Researcher: A lone tryptophan marks this site, in a loop beside a stretch of strand on a DUF1214 domain-containing protein from Hyphomicrobiales.

The target sequence is: MPVSFARLNTYQLRFAPNQLPPVKGFWSLTMYDKDMFFVANPINRYSMSLRTNPVREPDGSLIIYVQNESPGPGKEANWLPAPKERFDLMMRLYWPDENTPSILDGSWIIPAITKVD

The starting nanobody is: QVQLVESGGGSVQPGGSLRLSCVVSGYTFSNAVIGWFRQVPGKGLEWVSGISTSTGRTYYADSVKGRFTISQDNAKNTVYLQMNSLKPEDTAMYYCAAQMYDYRDGIVYLYWGKGTQVTVSS

Predicted starting complex, target first:
């Protein structure tokens, strides 16, 4: 695979200010292992959404920490625990907005997951 | 299954041009966003350009604006990246990626190609 998210590495998914998934309903980001099973973790968290009350950065952006180990006590609200091996992230948009920016016309693009070291 | 196959990479002198192709198979293109990412060994993945197959709108990173042009041929399920005025810093493995949204299950699908090498050196 040319881009591997299933290594013993630290990744971030950053949504710019006002660039959260554009929905009238809700969105979620769910962690699966390579076999599409949920990943056991210390905080029993299997998905992220606004209902998990993630903390915004001072500039209004949202950072989700995708990693096996805790990113620290001040960042655990934004932690989506990952396995030590390959993983898949599944994003769902329920009732997407039709007006730009929108996933429907391609003007909203999922942010790149970035390796952090 | 959705598959992306890149081609058109190679070696070129600074100031030269290359055209990358990405052929997507296994799903219809009518509502996808096809993009290009690049990676220099030991560095992070950098987004380069994208095109909405449904609207034809194009998007570019600041580092390539004015030099690169993305386009599509929906009849061939192919997206092109025309790279002009190439610089040594454009040297990277270039990956095609497709973002597809399926309204039936609400899932955003993201598919990646295997990459094609672009090398710009004198």
């Amino acid at each position: 695979m040319p881009v591997s998210f299933a290594r013993l590495n630290t990744y971030q998914l950053r949504f710019a200010p006002n660039q959260l998934p554009p929905v009238k309903g809700f969105w979620s980001l769910t962690m699966y292992d390579k076999d599409m099973f949920f990943v056991a973790n210390p905080i029993n968290r299997y998905s992220m959404s606004l209902r998990t009350n993630p903390v915004r950065e001072p500039d209004g952006s949202l950072i989700i920490y995708v990693q096996n180990e805790s990113p620290g006590p001040g960042k655990e609200a934004n932690w989506l625990p990952a396995p030590k091996e390959r993983f898949d992230l599944m994003m769902r948009l329920y009732w997407p907005d039709e007006n730009t920016p929108s996933i429907l016309d391609g003007s909203w693009i999922i942010p790149a997951i970035t390796k952090v070291d | 299954q959705v598959q992306l196959v890149e081609s058109g990479g190679g070696s070129v002198q600074p100031g030269g041009s290359l055209r990358l192709s990405c052929v997507v198979s296994g799903y219809t293109f009518s509502n996808a966003v096809i993009g290009w990412f690049r990676q220099v060994p030991g560095k992070g993945l950098e987004w380069v350009s994208g095109i909405s197959t449904s609207t034809g709108r194009t998007y570019y990173a600041d580092s390539v604006k004015g030099r690169f042009t993305i386009s599509q041929d929906n009849a061939k399920n192919t997206v092109y990246l025309q790279m002009n005025s190439l610089k040594p810093e454009d040297t990277a493995m270039y990956y095609c990626a497709a973002q597809m949204y399926d309204y039936r299950d609400g899932i955003v699908y993201l598919y990646w190609g295997k990459g094609t090498q672009v090398t710009v050196s004198s």

How do they meet?

Modeller: All structures and outcomes here are computed predictions, with no experimental measurement behind them. Numbering runs sequentially along each chain, without an antibody scheme.

The binder's CDR3 lies along the strand, its Gly106 and Val108 making backbone hydrogen bonds with target Leu93 and Met91. Binder Gln99 bonds to the backbone of that tryptophan, target Trp108, while CDR1 and CDR2 meet the surrounding loop.

Researcher: Following Arg57Leu in CDR2 and Gly106Val in CDR3, how does the binder compare with the start?

Modeller: It is predicted to bind worse, and the start remains the running best. Binder Arg57 normally hydrogen-bonds to target Thr100 and forms a salt bridge with target Asp105, neither of which a leucine side chain can do. The variant has no reliable pose, however, and either change could be responsible.

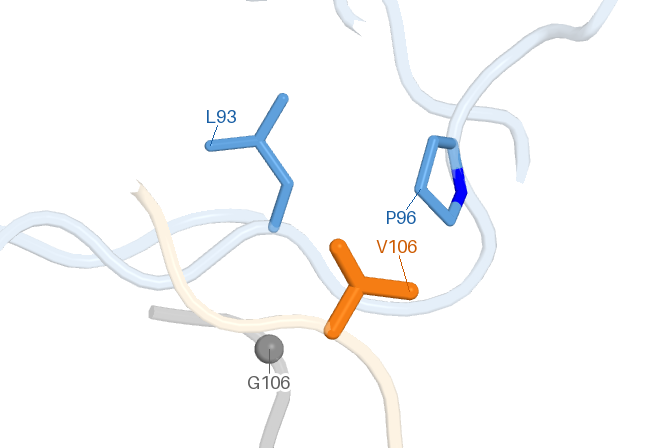
Gly106Val near target Leu93 and Pro96, with the old side chain gray, the new one orange and target residues blue. The close-ups each come from a single predicted structure, whose polar contacts are dashed; the discussion ignores those that don't recur across predictions.

Researcher: Any binding benefit from Ile107Phe in CDR3?

Modeller: None, it is a predicted liability. The isoleucine rests against target Met90 and Arg92, and with phenylalanine the binder cannot be placed confidently. The rigid ring may fit that surface poorly.

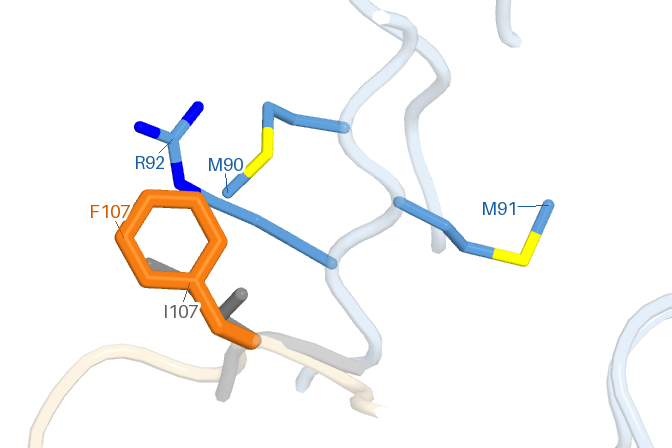
Ile107Phe beside target Met90, Met91 and Arg92.

Researcher: Is the CDR3 variant Val108Ala worse at binding than the running best?

Modeller: No, it is predicted to be about equivalent, and it is not kept. The backbone bond to target Met91 survives, while the pose shifts and the side chain trades target Met91 and Ile103 for Ile110. Valine's extra bulk seems dispensable.

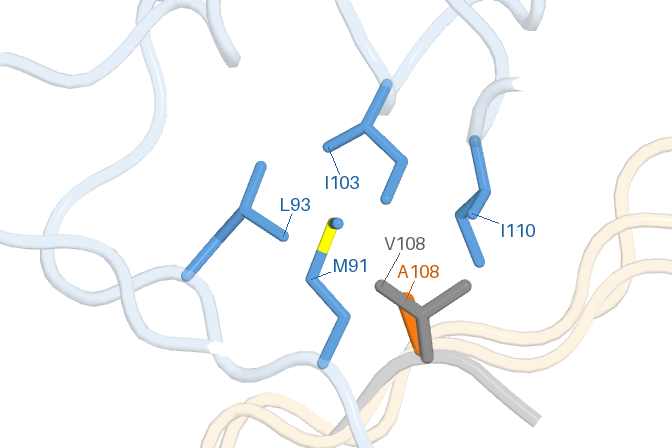
Val108Ala among target Met91, Leu93, Ile103 and Ile110.

Researcher: How does the binder compare after Val33His in CDR1, with Val108Ala and Tyr109Arg in CDR3?

Modeller: It is predicted to bind better and becomes the running best. Where binder Val33 lay against target Gly106 and Ile109, histidine covers target Leu104, Asp105 and Gly106 and hydrogen-bonds to the Leu104 backbone. Binder Arg109 replaces a tyrosine without steady contact and pairs its positive charge with target Asp88. The alanine keeps only its backbone bond, and the shifted pose brings framework Phe37 onto target Ile109. The new polar contacts plausibly help, though neither is isolated.

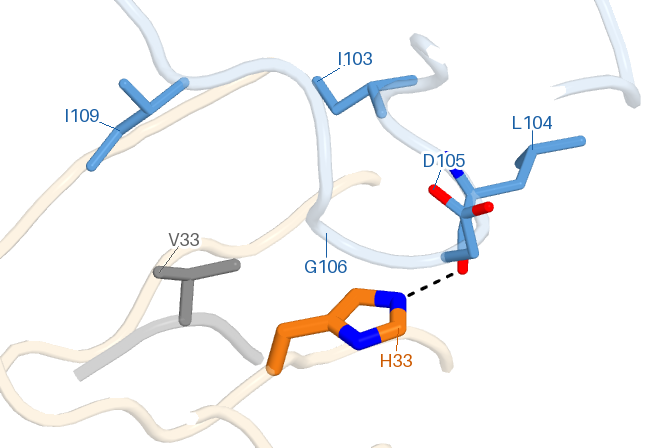
Val33His beside target Leu104, Asp105, Gly106 and Ile109.

Researcher: Any benefit from Asn31Ile in CDR1 with Asp105Thr in CDR3?

Modeller: Yes, a predicted benefit, and both carry forward. The isoleucine grazes target Leu104, where asparagine had no lasting contact. The threonine, like the aspartate before it, only brushes target Arg92 and Tyr94. Such faint contacts do not explain the gain.

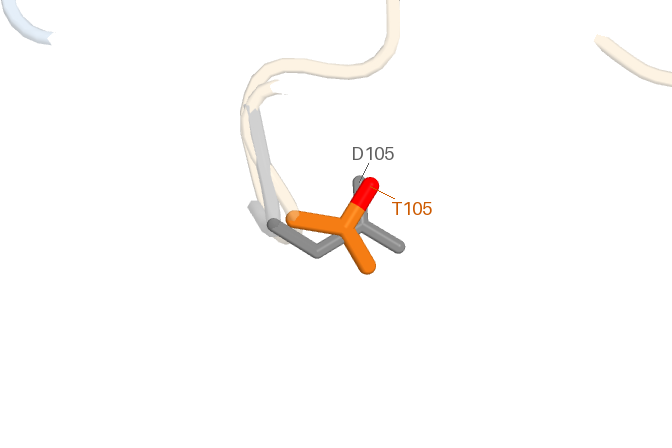
Asp105Thr, with no target residue close enough to be drawn.

Researcher: Is a variant with Tyr59Trp in CDR2, plus Ile107Leu and Leu110Asp in CDR3, worse?

Modeller: Yes, its predicted binding is far worse, with no dependable pose. In the running best, binder Tyr59 skims target Asp105, binder Ile107 rests on target Met90 and Arg92, and binder Leu110 meets target Ile110. A charge against that hydrophobic isoleucine could be costly, but all three changes are suspects.

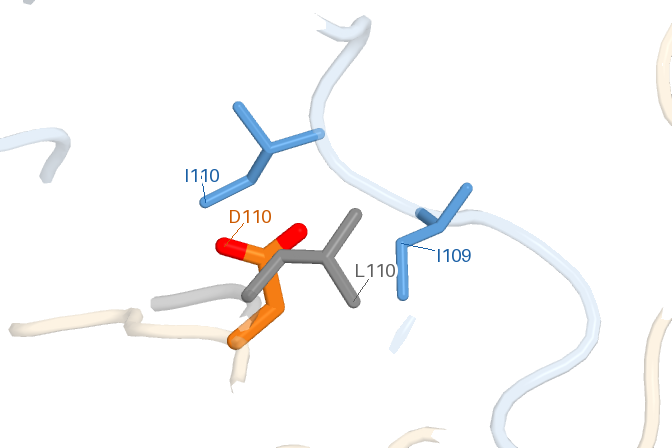
Leu110Asp near target Ile109 and Ile110.

Researcher: Following Tyr103Leu, Ala108Val and Leu110Gln, all in CDR3, how does binding compare?

Modeller: It is predicted to be comparable, so the running best stands. The new leucine brushes target Leu104, where tyrosine had no steady partner. Valine regains target Met91 and Ile103, and glutamine still lies against target Ile110. Meanwhile binder Arg109 loses its salt bridge and binder Gln99 its packing against target Ile110, so gains and losses may cancel.

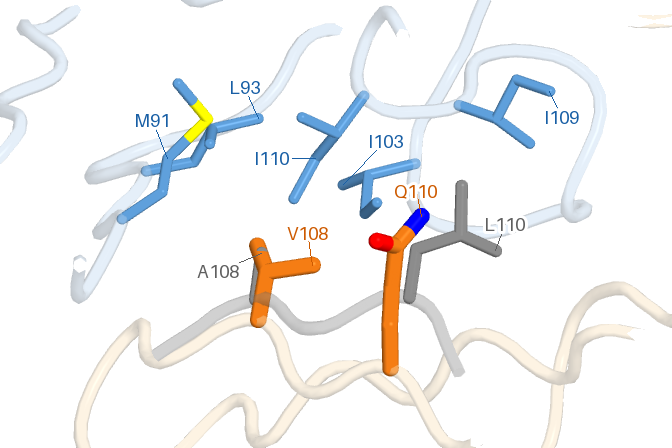
Ala108Val and Leu110Gln with target Met91, Ile103 and Ile110.

Researcher: Any benefit from His33Ala, Tyr59Lys and Arg109His, one in each CDR?

Modeller: None, the set is a predicted liability, and the pose is different. Binder position 33 moves from target Gly106 to Pro101, and the lysine settles on target Leu104 and Asp105. Binder His109, shorter than arginine and mostly uncharged, meets target Arg92 in place of the Asp88 salt bridge. That loss may matter, but the rearrangement obscures the cause.

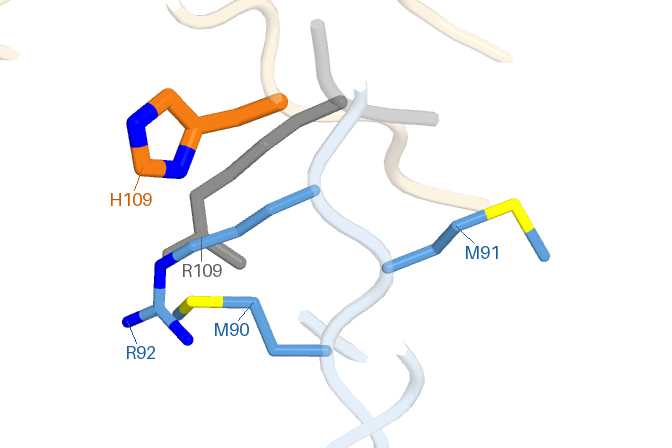
Arg109His near target Met90, Met91 and Arg92, with the old binder laid onto the new pose.

Researcher: Is the variant with Ile31Val and Arg109Leu worse?

Modeller: Yes, it is expected to bind worse. The valine loses a glancing contact with target Leu104. The leucine cannot pair with target Asp88 and only grazes target Ile110. The salt bridge looks the larger loss, although the changes come together.

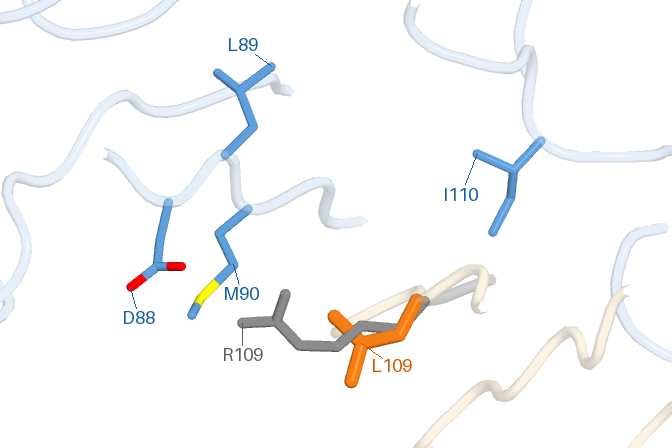
Arg109Leu beside target Asp88, Leu89, Met90 and Ile110.

Researcher: How does the binder fare after Tyr101Trp, Thr105Glu and Ile107Trp in CDR3?

Modeller: Its modelled binding is far worse. Binder Trp101 keeps tyrosine's hydrophobic neighbours, target Leu93, Pro96, Ile103 and Leu104, but loses the hydrogen bond to the Leu93 backbone. Binder Trp107 retains target Met90 but gives up Arg92, and the glutamate no longer brushes target Tyr94. Larger rings apparently do not make up for the lost contacts.

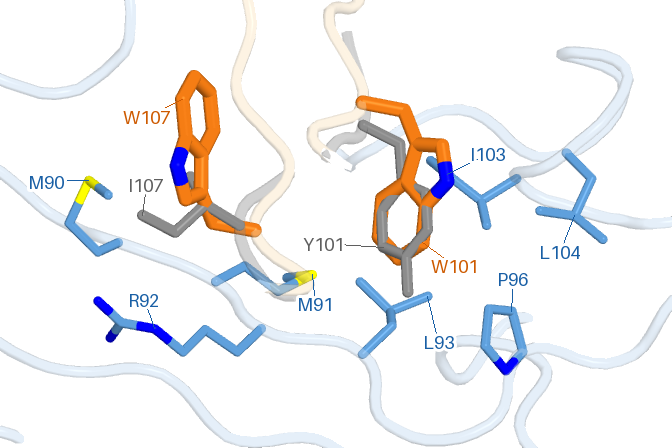
Tyr101Trp and Ile107Trp with target Met90, Arg92, Leu93, Pro96 and Ile103.

Researcher: Any benefit from His33Asp, Gly106Ala and Ala108Val?

Modeller: None, this step is a large predicted liability and yields no trustworthy pose. Valine has been tolerated at binder position 108, which points toward the other changes. Aspartate replaces a histidine resting on target Gly106 and might repel nearby target Asp105. Alanine might disturb the glycine's backbone pairing with target Leu93.

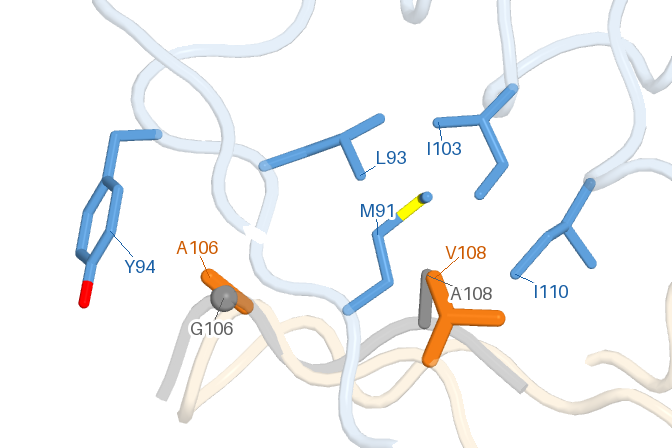
Ala108Val and Gly106Ala near target Met91, Leu93 and Tyr94.

Researcher: Is Ala108Leu alone worse than the running best?

Modeller: Yes, it is predicted to bind worse. Leucine keeps the backbone bond and adds packing against target Met91, Leu93, Ile103 and Ile110, but binder Gln99 stops packing against target Ile110. Since alanine and valine perform alike, leucine may be just large enough to crowd its neighbours.

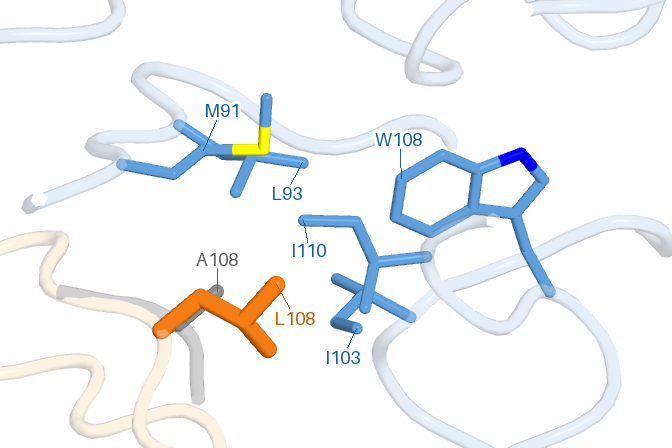
Ala108Leu among target Met91, Leu93, Ile103, Trp108 and Ile110.

Researcher: Following Ala32Val in CDR1, how does binding compare?

Modeller: It is predicted to be better, making this the running best. Alanine had no steady contact, whereas valine lightly touches the target loop from Ile103 to Gly106. It may fill a little space there or steady CDR1.

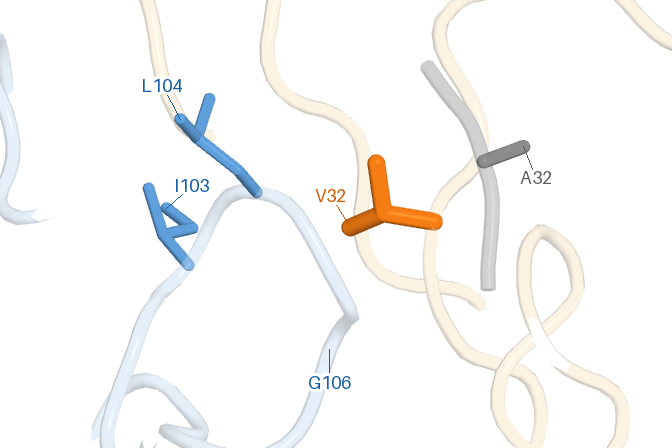
Ala32Val beside target Ile103, Leu104 and Gly106.

Researcher: Any benefit from Ser30Gly and Val32Thr in CDR1, with Ser52Gly in CDR2?

Modeller: Yes, a predicted benefit, and all three are kept. Threonine is shaped like valine but carries a hydroxyl, and it hydrogen-bonds to the target Ile103 backbone while nestling against Ile103 and Leu104. Binder position 30 still has no steady contact, and binder Gly52 gives up serine's bond to the target Asp105 backbone. Framework Phe37 and Leu45 gain target Ala112, while binder Gln99 leaves target Ile109. Threonine is an appealing explanation, but it is not tried alone.

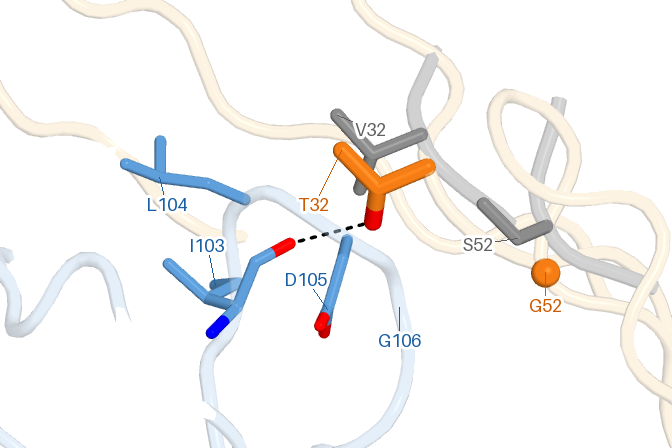
Val32Thr and Ser52Gly with target Ile103, Leu104, Asp105 and Gly106.

Researcher: Is a variant with Gly52Leu and Thr55Ile in CDR2, plus Arg109Phe, worse?

Modeller: Yes, far worse in predicted binding. Leucine gains packing against target Asp105 and Gly106, and binder Gln99 regains target Ile109. However, isoleucine loses a light touch on target Asp105, and phenylalanine forfeits the salt bridge to target Asp88. Binder Thr32 also loses its packing, and binder His33 the bond it now makes to the target Gly106 backbone, so bulk in CDR2 may be displacing CDR1.

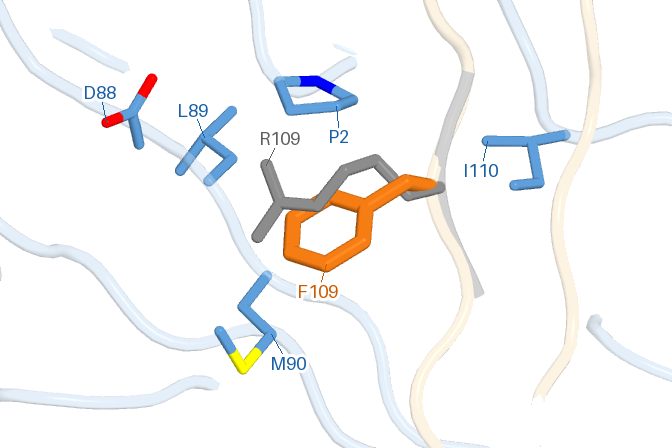
Arg109Phe near target Asp88, Leu89, Met90 and Ile110.

Researcher: How does the binder compare after Thr32Phe and Gly106Phe?

Modeller: It is computed to bind worse. Binder Phe32 loses threonine's hold on target Ile103 and Leu104, and framework Phe37 and Leu45 leave target Ala112. Binder Phe106 keeps its backbone bond and adds packing against target Arg92 and Tyr94, so that pairing does not strictly require glycine. New contacts from binder Tyr59 and Gln99 to the target loop apparently do not compensate.

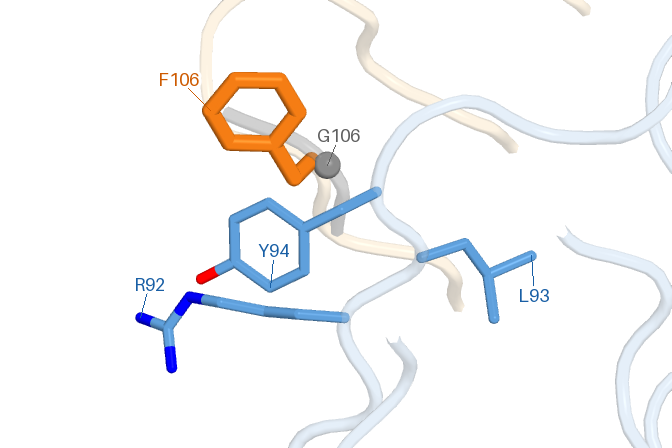
Gly106Phe beside target Arg92, Leu93 and Tyr94.

Researcher: Any benefit from His33Ile, Tyr101Ala and Arg109Asn?

Modeller: None, they are a large predicted liability, and the binder's placement becomes uncertain. The step removes the histidine bonded to target Gly106, the ring lying among target Leu93, Pro96, Ile103 and Leu104, and the charge facing target Asp88. Their separate costs are unknown.

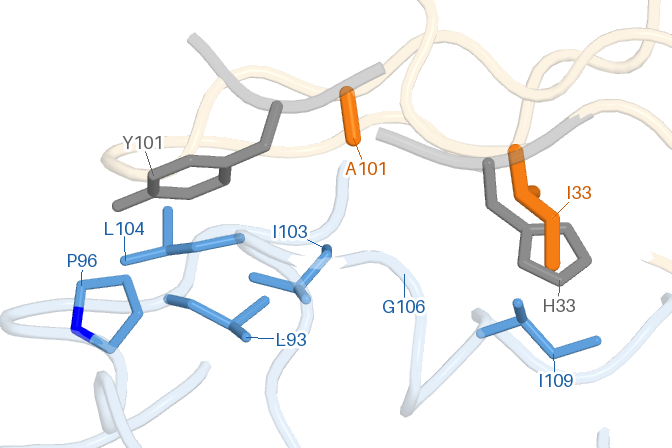
Tyr101Ala and His33Ile with target Leu93, Pro96, Ile103, Leu104 and Gly106.

Researcher: Which design is best overall?

Modeller: The one carrying Ser30Gly, Asn31Ile, Ala32Thr, Val33His, Ser52Gly, Asp105Thr, Val108Ala and Tyr109Arg. It is predicted to bind far better than the start, with a confidently modelled interface.

Its sequence is: QVQLVESGGGSVQPGGSLRLSCVVSGYTFGITHIGWFRQVPGKGLEWVSGIGTSTGRTYYADSVKGRFTISQDNAKNTVYLQMNSLKPEDTAMYYCAAQMYDYRTGIARLYWGKGTQVTVSS

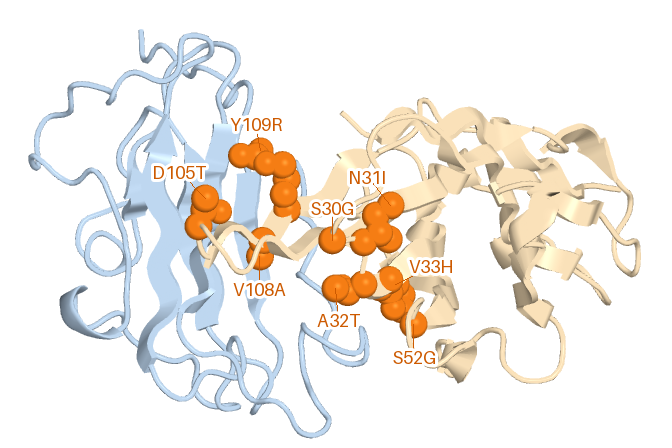
The whole final complex, with the target pale blue, the binder pale orange and side chains that differ from the start as orange spheres.

Researcher: What does this target want from a binder?

Modeller: The predictions favor a CDR3 that pairs its backbone with target Met91 and Leu93, using glycine at binder position 106 and alanine or valine at 108. Around that pairing, binder Tyr101 supplies both a ring and a hydrogen bond, binder Ile107 fits against target Met90 and Arg92, and binder Arg109 reaches target Asp88 with a long, positive side chain.

Along the target loop, they favor polar residues that can both pack and bond to backbone, as binder Thr32, His33 and Gln99 do. Hydrophobic contacts complete the interface, with binder Leu110 on target Ile110 and framework Phe37, Leu45 and Trp112 around target Ala112.

They disfavor aromatic rings at binder position 107 and leucine at 108. With less certainty, because those changes come in groups, they also disfavor replacing binder Tyr101, Gly106 or Arg109, adding bulk at 52, or placing aspartate at 33 or 110. Extra packing tends not to pay when it costs an existing contact.